The target is a TIGR02453 family protein from Sporocytophaga: MTKDLLKFLTQLKKNNNKEWFDKNRTTYDALRKDFVAFVQVVINDIADFDDKVKSIEAKNTIFRINRDIRFSKDKTPYKKNFSAFISIKGRKSFGPGYYIHIQPGDESFVAGGVYMPEKGMLEKIRQEIDYNGKSLSKILSKASFKNTFGEMEGEKLIRAPKGYDEENPHIDLLKYKSFIVSKAITDKEIEEGKLKGLLKKYSKEMLPFIEFLYPAVIEE

The starting design is a 63-residue minibinder: MLTREEAQRREAAYDFFLDAFFLRALDAQGLDPDDVDYADVDYDDVPGYTPDEVRAILAEFFP

The predicted pose of the binder on its target:
């Protein structure tokens, strides 16, 4: 499954047009079915330590291969990846959840957290940081976590967000617009059959970070 | 200056974000995503976001 995914995506990258895709649609359909089955295995693995994903069906986590190119300089009609988003709020949400991205050229990765949350969710996350920011700092600075994911990703405000001051002890965390960590996965690791194990390992490592974010989506 | 990895992350974020907006807009309209082209969907009616918020987010990807 995983070698055939990378092979197909490599060919798609070279031939990213409707004519080629239509001629290879049978191959795509088979790989998509295999990817859904694989993602279900990954969901089951994650459910061992994150019970909130237990009921998620893989078919509802997969994104379309088609791209919306209206806002992009890159006008190729198809994504160069197979991806899934495993979240209690579903794939229409921006988290919290686990994102799987399979793309040849060592561009595969797993990510987790909340990407560009709605205003209300962002306010709740910031309230949690203001109240429990020491807990978040501890999660992010744990040696295994930091060695795996590095720093949180994403753009930050230049100045303190509204309702907070620059002297807040957690101001550096409060300035984030998104709350995301990620880990790259190489083509070699995938070709050696390590993808399932690495996805489980990295998802488990990011769990305390995901758990810190869950209160923002679980109101009251 | 974006590194190769950072540029790839932005591309993935763009596709992820637009797919989420697309699905929310279709869901609000009762439309099946398999039957609809992106060109036929307007992001003015994305549940949870105002049109200005959507435009601001999209502008962050494509200044």
């Amino acid at each position: 499954m995983t070698k055939d995914l990378l092979k197909f995506l490599t060919q798609l990258k070279k031939n990213n047009n409707k004519e080629w895709f239509d001629k290879n649609r049978t191959t795509y359909d088979a790989l998509r079915k295999d990817f859904v089955a694989f993602v279900q295995v990954v969901i089951n693995d994650i459910a061992d330590f994150d019970d909130k994903v237990k009921s998620i069906e893989a078919k509802n986590t997969i994104f379309r291969i088609n791209r919306d190119i209206r806002f992009s300089k890159d006008k190729t009609p198809y994504k160069k990846n197979f991806s899934a988003f495993i979240s209690i709020k579903g794939r229409k949400s921006f988290g919290p959840g686990y994102y799987i991205h399979i793309q040849p050229g060592d561009e595969s990765f797993v990510a987790g957290g909340v990407y560009m949350p709605e205003k209300g969710m962002l306010e709740k996350i910031r309230q949690e940081i203001d109240y429990n920011g020491k807990s978040l700092s501890k999660i992010l600075s744990k040696a295994s976590f930091k060695n795996t994911f590095g720093e949180m990703e994403g753009e930050k405000l230049i100045r303190a967000p509204k309702g907070y001051d620059e002297e807040n002890p957690h101001i550096d965390l409060l300035k984030y617009k998104s709350f995301i960590v990620s880990k790259a996965i190489t083509d070699k690791e995938i070709e050696e059959g390590k993808l399932k194990g690495l996805l489980k390992k990295y998802s488990k490592e990011m769990l305390p970070f995901i758990e810190f974010l869950y209160p923002a989506v679980i109101e009251e | 200056m974006l590194t190769r990895e950072e540029a790839q992350r932005r591309e993935a974020a763009y596709d992820f974000f637009l797919d989420a907006f697309f699905l929310r807009a279709l869901d609000a309209q009762g439309l099946d995503p398999d039957d609809v082209d992106y060109a036929d969907v307007d992001y003015d009616d994305v549940p949870g976001y105002t049109p200005d918020e959507v435009r601001a987010i999209l502008a962050e990807f494509f200044p």

The site is built mostly from the target's loops and strands. Aromatic residues, including Phe63, Phe71, Phe85, Phe94, Tyr99, Phe109 and Tyr115, lie among charged ones such as Arg64, Arg67, Asp68, Lys79 and Lys92. The binder lays its first helix across this surface, with further contacts from the following loop and the second helix. All structures and binding effects here are computed estimates; none has been measured.

## Round 1

Tyrosine 14 goes to phenylalanine, and alanine 20, valine 36 and tyrosine 38 all go to glutamate. The complex is predicted to be less tight than with the starting design, which remains the current lead.

The variant cannot be placed reliably. In the lead, Tyr14 hydrogen-bonds to the target's Asp68 backbone, Ala20 lies against its Lys92 and Phe94, and Tyr38 rests along its Arg64 to Asp68 loop; Val36 only grazes Arg64. Lost contacts or added charge could be responsible.

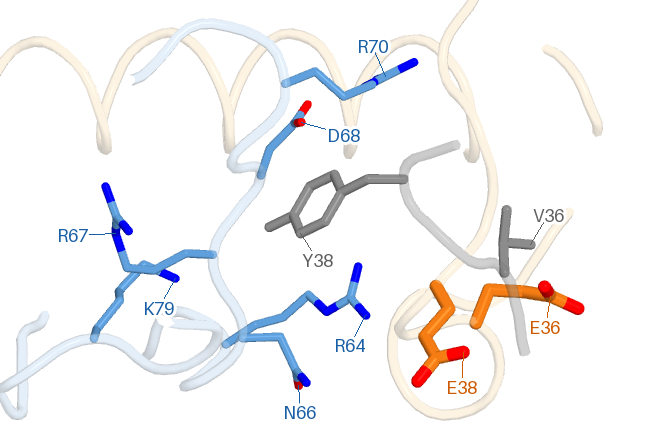
Tyrosine 38 and valine 36 to glutamate, overlaid on the earlier pose near target Arg64, Asn66 and Asp68, with old side chains gray, new ones orange and target residues blue. Here and below, any dashes link polar atoms that lie close in one sampled model; a bond that most other predictions lack is treated as absent in the text.

## Round 2

Carrying alanine 20 to isoleucine, the binder is predicted to interact more strongly, and this becomes the current lead.

The position, in the first helix, still touches the target's Lys92 and Phe94. A larger hydrophobic side chain probably fills the space between the lysine's aliphatic stem and the ring better than a methyl group does.

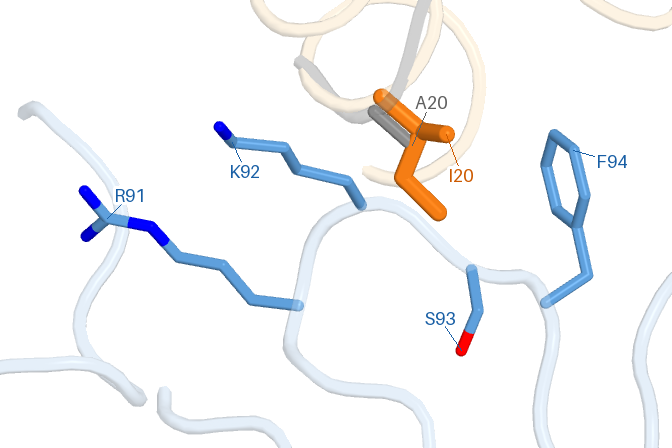
Alanine 20 to isoleucine, beside target Arg91 through Phe94.

## Round 3

Think of alanine 13 to histidine, phenylalanine 16 to leucine, leucine 18 to lysine and tyrosine 38 to asparagine, together, as a predicted downgrade.

His13 adds the target's Phe109 and Ile180 to its contacts, but Leu16 no longer reaches Phe85 or Tyr115. Lys18 gives up target Phe71 while gaining a hydrogen bond to the Asp68 backbone, and Asn38 trades much of the tyrosine's packing for different hydrogen bonds. The new contacts apparently fail to repay the lost packing.

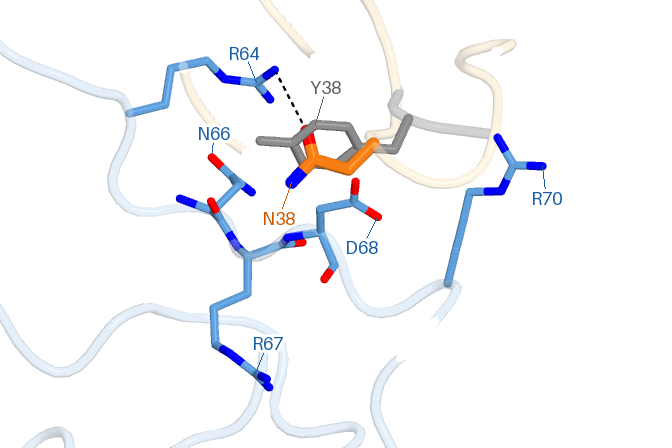
Tyrosine 38 to asparagine, with target Arg64, Arg67 and Asp68.

## Round 4

With isoleucine 20 to aspartate and tyrosine 38 to asparagine, predicted engagement with the target fades sharply.

No dependable binding mode emerges. Asn38 was compatible with a defined pose in round 3, so I suspect Asp20, since a carboxylate against the target's Phe94 would be costly to strip of water. That fits Glu20 in round 1, though neither acid was tried alone.

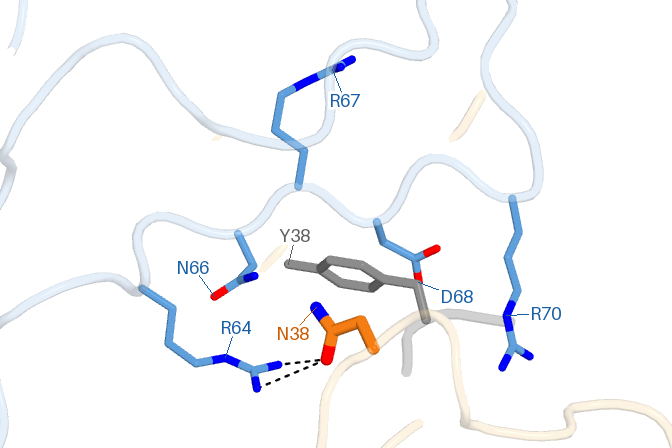
Tyrosine 38 to asparagine, near target Arg64, Asn66 and Asp68.

## Round 5

Arginine 10 goes to phenylalanine, alanine 12 to valine, phenylalanine 16 to alanine and aspartate 19 to methionine. The modelled complex is less tight than the current lead's.

The binder's position is uncertain. The mutations remove the charges that paired Arg10 with the target's Glu155 and Asp19 with its Lys79, enlarge the residue facing Phe109, and take away the ring nestled among Phe63, Phe85 and Tyr99. Any of these could contribute.

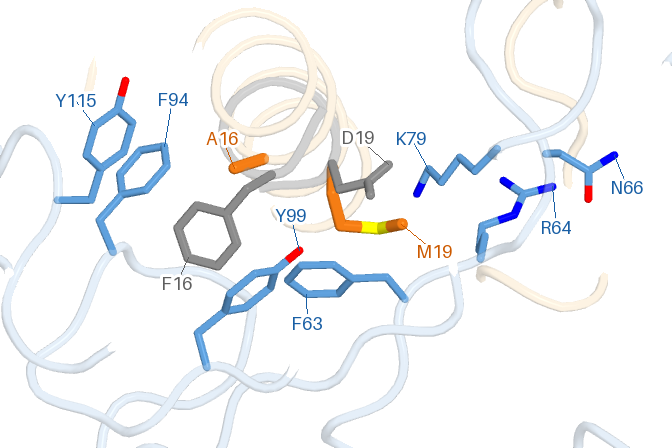
Phenylalanine 16 to alanine and aspartate 19 to methionine, near target Phe63, Lys79 and Tyr99.

## Round 6

Carrying aspartate 15 to asparagine, the binder about matches the current lead in predicted strength, so the lead stands.

The similarly sized amide still lies against the target's Lys79 but cannot keep the salt bridge to Arg67. That bridge seems to be worth little, perhaps because water competes for both charges.

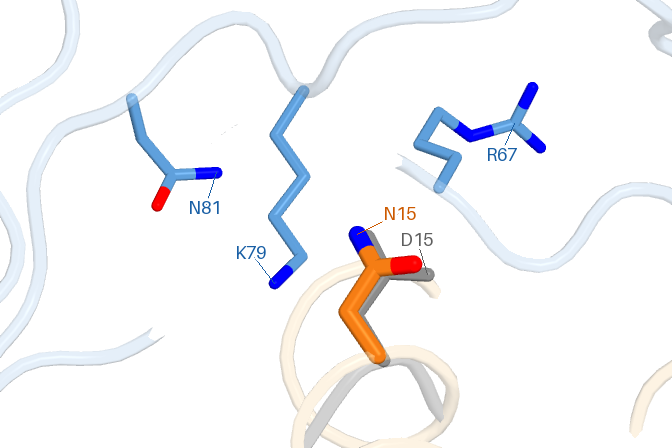
Aspartate 15 to asparagine, with target Arg67, Lys79 and Asn81.

## Round 7

Think of tyrosine 38 to arginine with tyrosine 43 to tryptophan as roughly neutral for predicted binding; neither is kept.

In the binder's loop, Arg38 gains a salt bridge to the target's Asp68 but sits near the like charge of Arg64. Trp43 rests on target Arg70, where the tyrosine hydrogen-bonded to Asp68 and touched Phe71. Gains and losses may simply cancel.

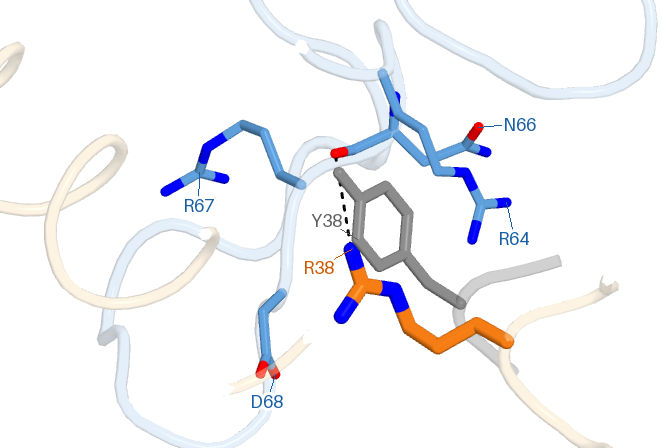
Tyrosine 38 to arginine, with the old binder overlaid on the new pose, near target Arg64 and Asp68.

## Round 8

With aspartate 19 to tryptophan, tyrosine 38 to arginine, and both leucine 58 and phenylalanine 62 to isoleucine, predicted engagement weakens.

The model settles on no trustworthy arrangement. Trp19 puts a bulky ring where an acid paired with the target's Lys79, and the isoleucines reshape residues that covered its Phe71. Arg38 was tolerated in round 7, which tentatively points to these other changes.

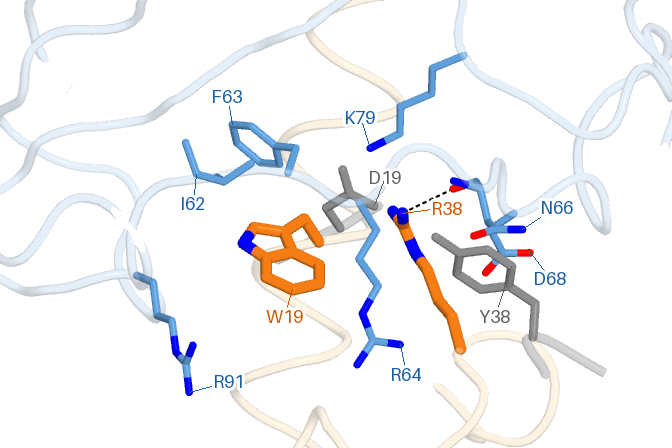
Tyrosine 38 to arginine and aspartate 19 to tryptophan, near target Phe63, Arg64, Asp68 and Lys79.

## Round 9

With arginine 24 to leucine, the complex is predicted to be about as tight as before, and the lead is unchanged.

Leucine stays against the target's Lys92 but loses the hydrogen bond to its backbone and the salt bridge to Glu118. The nonpolar part of the arginine may be doing most of the useful work.

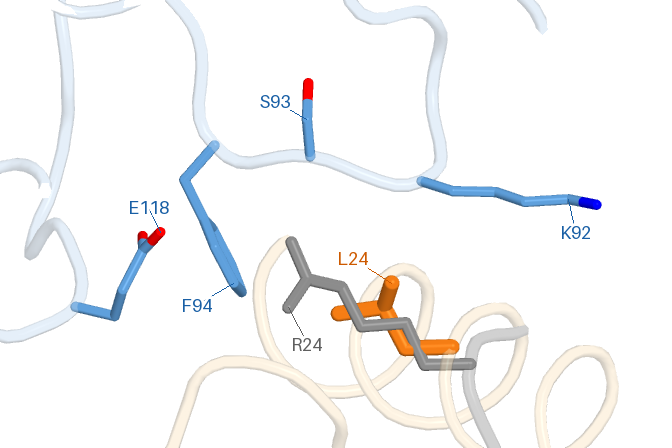
Arginine 24 to leucine, beside target Lys92, Phe94 and Glu118.

## Round 10

Carrying alanine 39 to aspartate and valine 41 to isoleucine, the binder forms a stronger predicted interaction and becomes the current lead.

Ala39 only brushed the target's Arg70. Asp39 reaches a new patch, touching Lys18, forming a salt bridge with Arg25 and hydrogen-bonding to Asn66, despite the nearby Asp22. Ile41 loses the valine's backbone hydrogen bond to target Arg70 and just grazes Arg64, which now bonds with the binder's Asp19 and Tyr43. The loop appears to have reseated, and either mutation could be driving that.

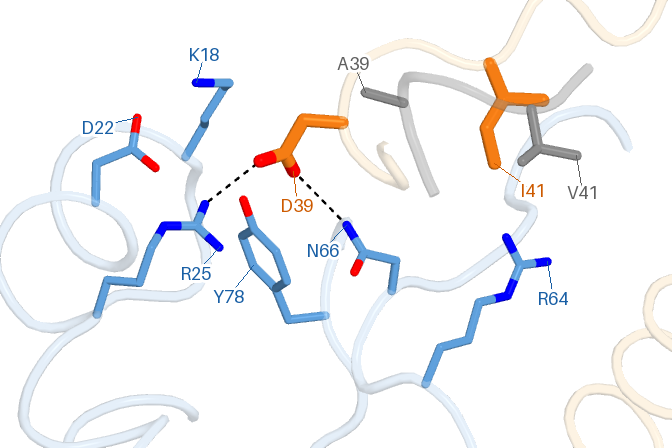
Alanine 39 to aspartate and valine 41 to isoleucine, with the old binder overlaid on the new pose, near target Lys18, Arg25, Arg64 and Asn66.

## Round 11

Think of aspartate 15 to phenylalanine with proline 51 to glutamate as a large predicted downgrade.

Phe15 keeps contact with the target's Arg67 and Lys79 but forms no salt bridge. In the second helix, Pro51 skimmed target Arg70 and Phe71, while Glu51 finds no consistent partner. The binder's Tyr49 also lets go of target Asp68, hinting that the loop is disturbed.

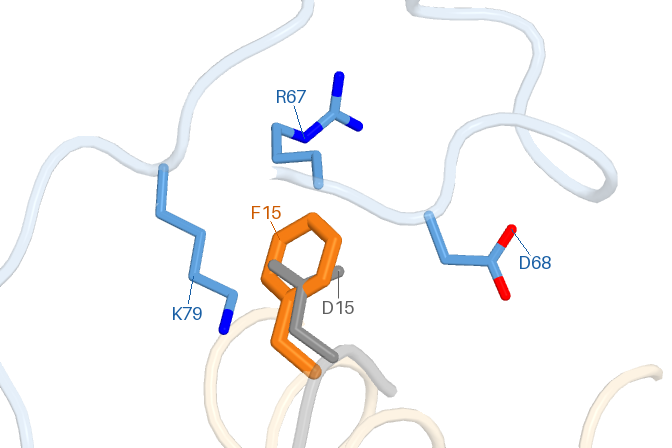
Aspartate 15 to phenylalanine, with target Arg67, Asp68 and Lys79.

## Round 12

With aspartate 15 to phenylalanine alone, predicted engagement falls steeply.

The ring again lies on the target's Arg67 and Lys79. Asparagine lost the same salt bridge harmlessly in the earlier lead, so accommodating the bulk here may be the problem: the binder's Asp19 loses target Arg64, and its Leu23 loses Phe63.

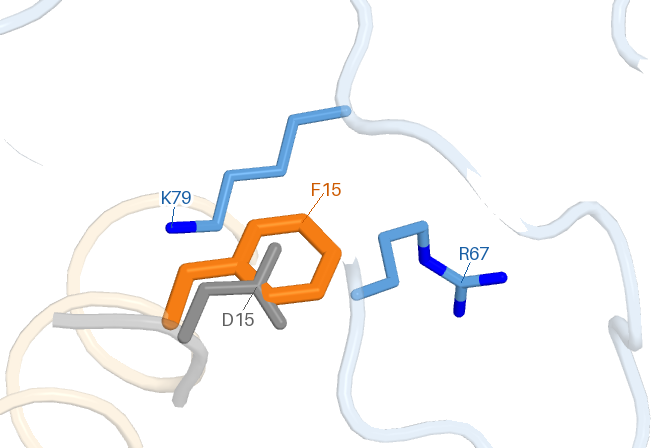
Aspartate 15 to phenylalanine, against target Arg67 and Lys79.

## Round 13

With phenylalanine 16 to methionine, the modelled complex is far less tight than the current lead's.

Methionine keeps the target's Phe63, Phe85 and Tyr99 and even adds Phe94, so the local contacts do not explain the drop. Elsewhere, the binder's Arg9 and Asp19 lose salt bridges to target Glu153 and Arg64, which may reflect a subtly different seating of the helix.

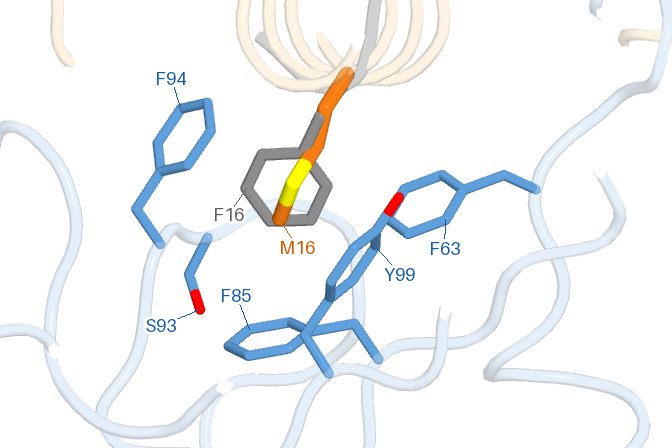
Phenylalanine 16 to methionine, among target Phe63, Phe85, Phe94 and Tyr99.

## Round 14

Carrying glutamine 8 to isoleucine, phenylalanine 21 to valine, arginine 24 to tryptophan and aspartate 39 to leucine, the binder is predicted to interact much more weakly.

Ile8 picks up the target's Phe109, and Trp24 exchanges the Glu118 salt bridge for contact with Phe94. But Val21 falls short of Phe94, and Leu39 abandons the polar contacts with target Arg25 and Asn66. These last losses are plausible causes, though neither is isolated.

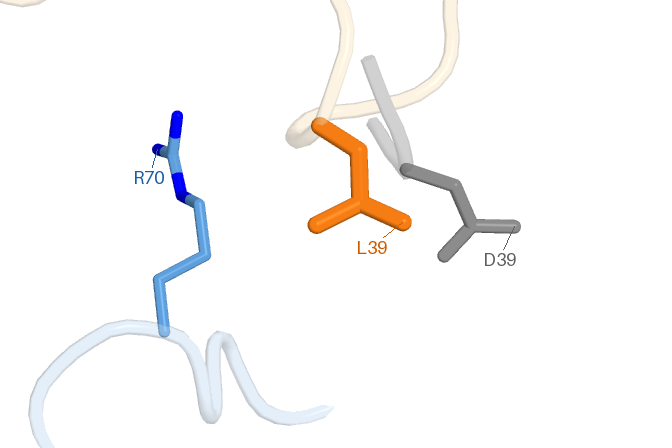
Aspartate 39 to leucine, with the old binder overlaid on the new pose, near target Arg70.

## Round 15

Think of alanine 12 to leucine as a major downgrade to predicted binding.

Alanine sat lightly by the target's Tyr99 and His101. Leucine presses on His101 and Phe109, and the whole binder shifts: its Arg9 loses target Phe109 and Ser182, and its Phe16 loses Phe85. There seems to be too little room under this part of the helix for leucine.

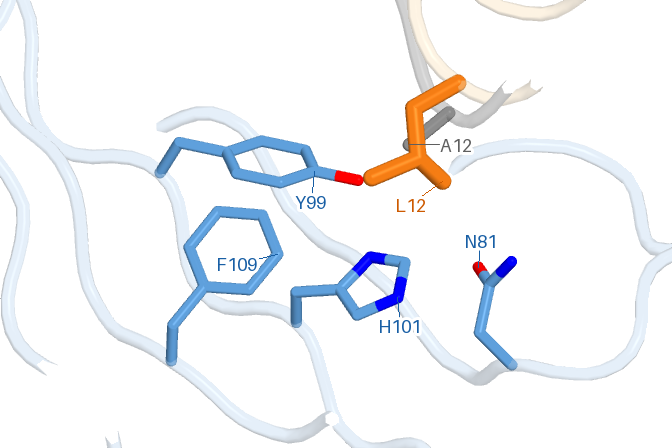
Alanine 12 to leucine, against target Tyr99, His101 and Phe109.

## Round 16

With arginine 9 to tyrosine, aspartate 19 to glutamine, phenylalanine 22 to serine and leucine 23 to asparagine, predicted engagement drops markedly.

The binder moves. Tyr9 loses the arginine's bonds to the target's Glu153 and Ser182, and Gln19 loses the salt bridges to Arg64 and Lys79. Ser22 and Asn23 hydrogen-bond to target Arg64, but give up packing on Arg64, Phe63 and Lys92. Neutral hydrogen bonds are apparently a poor exchange for those charge pairs and nonpolar contacts.

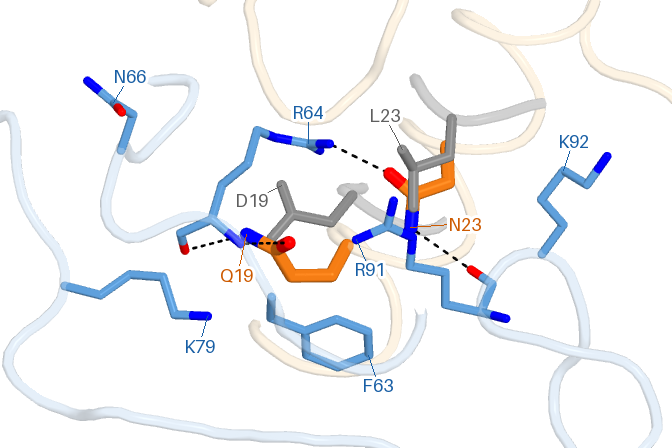
Aspartate 19 to glutamine and leucine 23 to asparagine, near target Phe63, Arg64, Lys79 and Arg91.

## Round 17

Glutamine 8 goes to valine, aspartate 15 to phenylalanine, phenylalanine 16 to methionine and proline 51 to glutamate. The complex is predicted to be tighter than the current lead's, and all four are kept.

Val8 touches the target's Glu107, as glutamine did. Phe15 rests on Arg67 and leaves Lys79, Met16 sits among Phe63, Phe85 and Tyr99, and Glu51 now lies against Phe71. The binder's Ala12 also settles onto target Tyr99.

Phe15 and Met16 each fared badly alone, as did Phe15 with Glu51. Perhaps flexible methionine makes room for a neighbouring ring, or Val8 adjusts the helix, but the contacts do not settle it. Val8 was never tried alone, so the credit belongs to the combination.

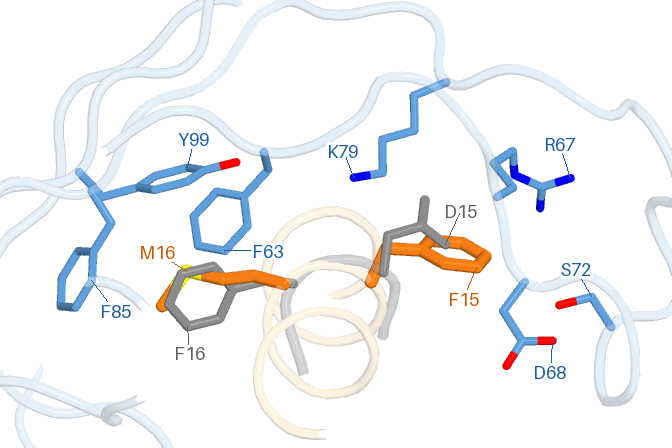
Phenylalanine 16 to methionine and aspartate 15 to phenylalanine, with target Phe63, Arg67, Phe85 and Tyr99.

## What the target wants

The round 17 design is the best overall, with a confidently modelled interface and far better predicted binding than the start. It carries Val8, Phe15, Met16, Ile20, Asp39, Ile41 and Glu51: MLTREEAVRREAAYFMFLDIFFLRALDAQGLDPDDVDYDDIDYDDVPGYTEDEVRAILAEFFP

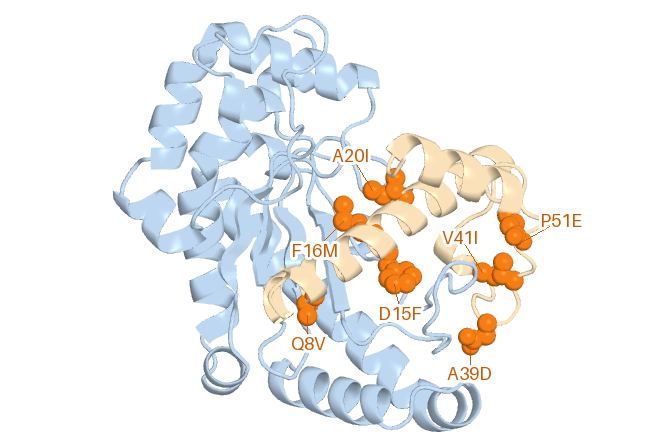
The final complex, with the target pale blue, the binder pale orange and side chains that differ from the start as orange spheres.

The predictions favor a hydrophobic face on the binder's first helix. Isoleucine at 20, against the target's Lys92 and Phe94, is the clearest single gain. Position 16 wants a sizeable nonpolar side chain among target Phe63, Phe85 and Tyr99, supported by the binder's Phe17, Phe21 and Leu23, while position 12 is best left small.

Around this core, the favored design pairs its Arg9 with the target's Glu153, Asp19 with Arg64 and Lys79, and Asp39 with Arg25. Its loop tyrosines 38, 43 and 49 line the target's Arg64 to Arg70 stretch, and its second helix covers Phe71. The charges at binder positions 15 and 24 looked dispensable when tested.

The predictions argue against leucine at 12 and, less directly, against acids at 20 or stripping the charge from 19 or 39. They also warn against taking Phe15 or Met16 singly: these are favored only together, alongside Val8 and Glu51.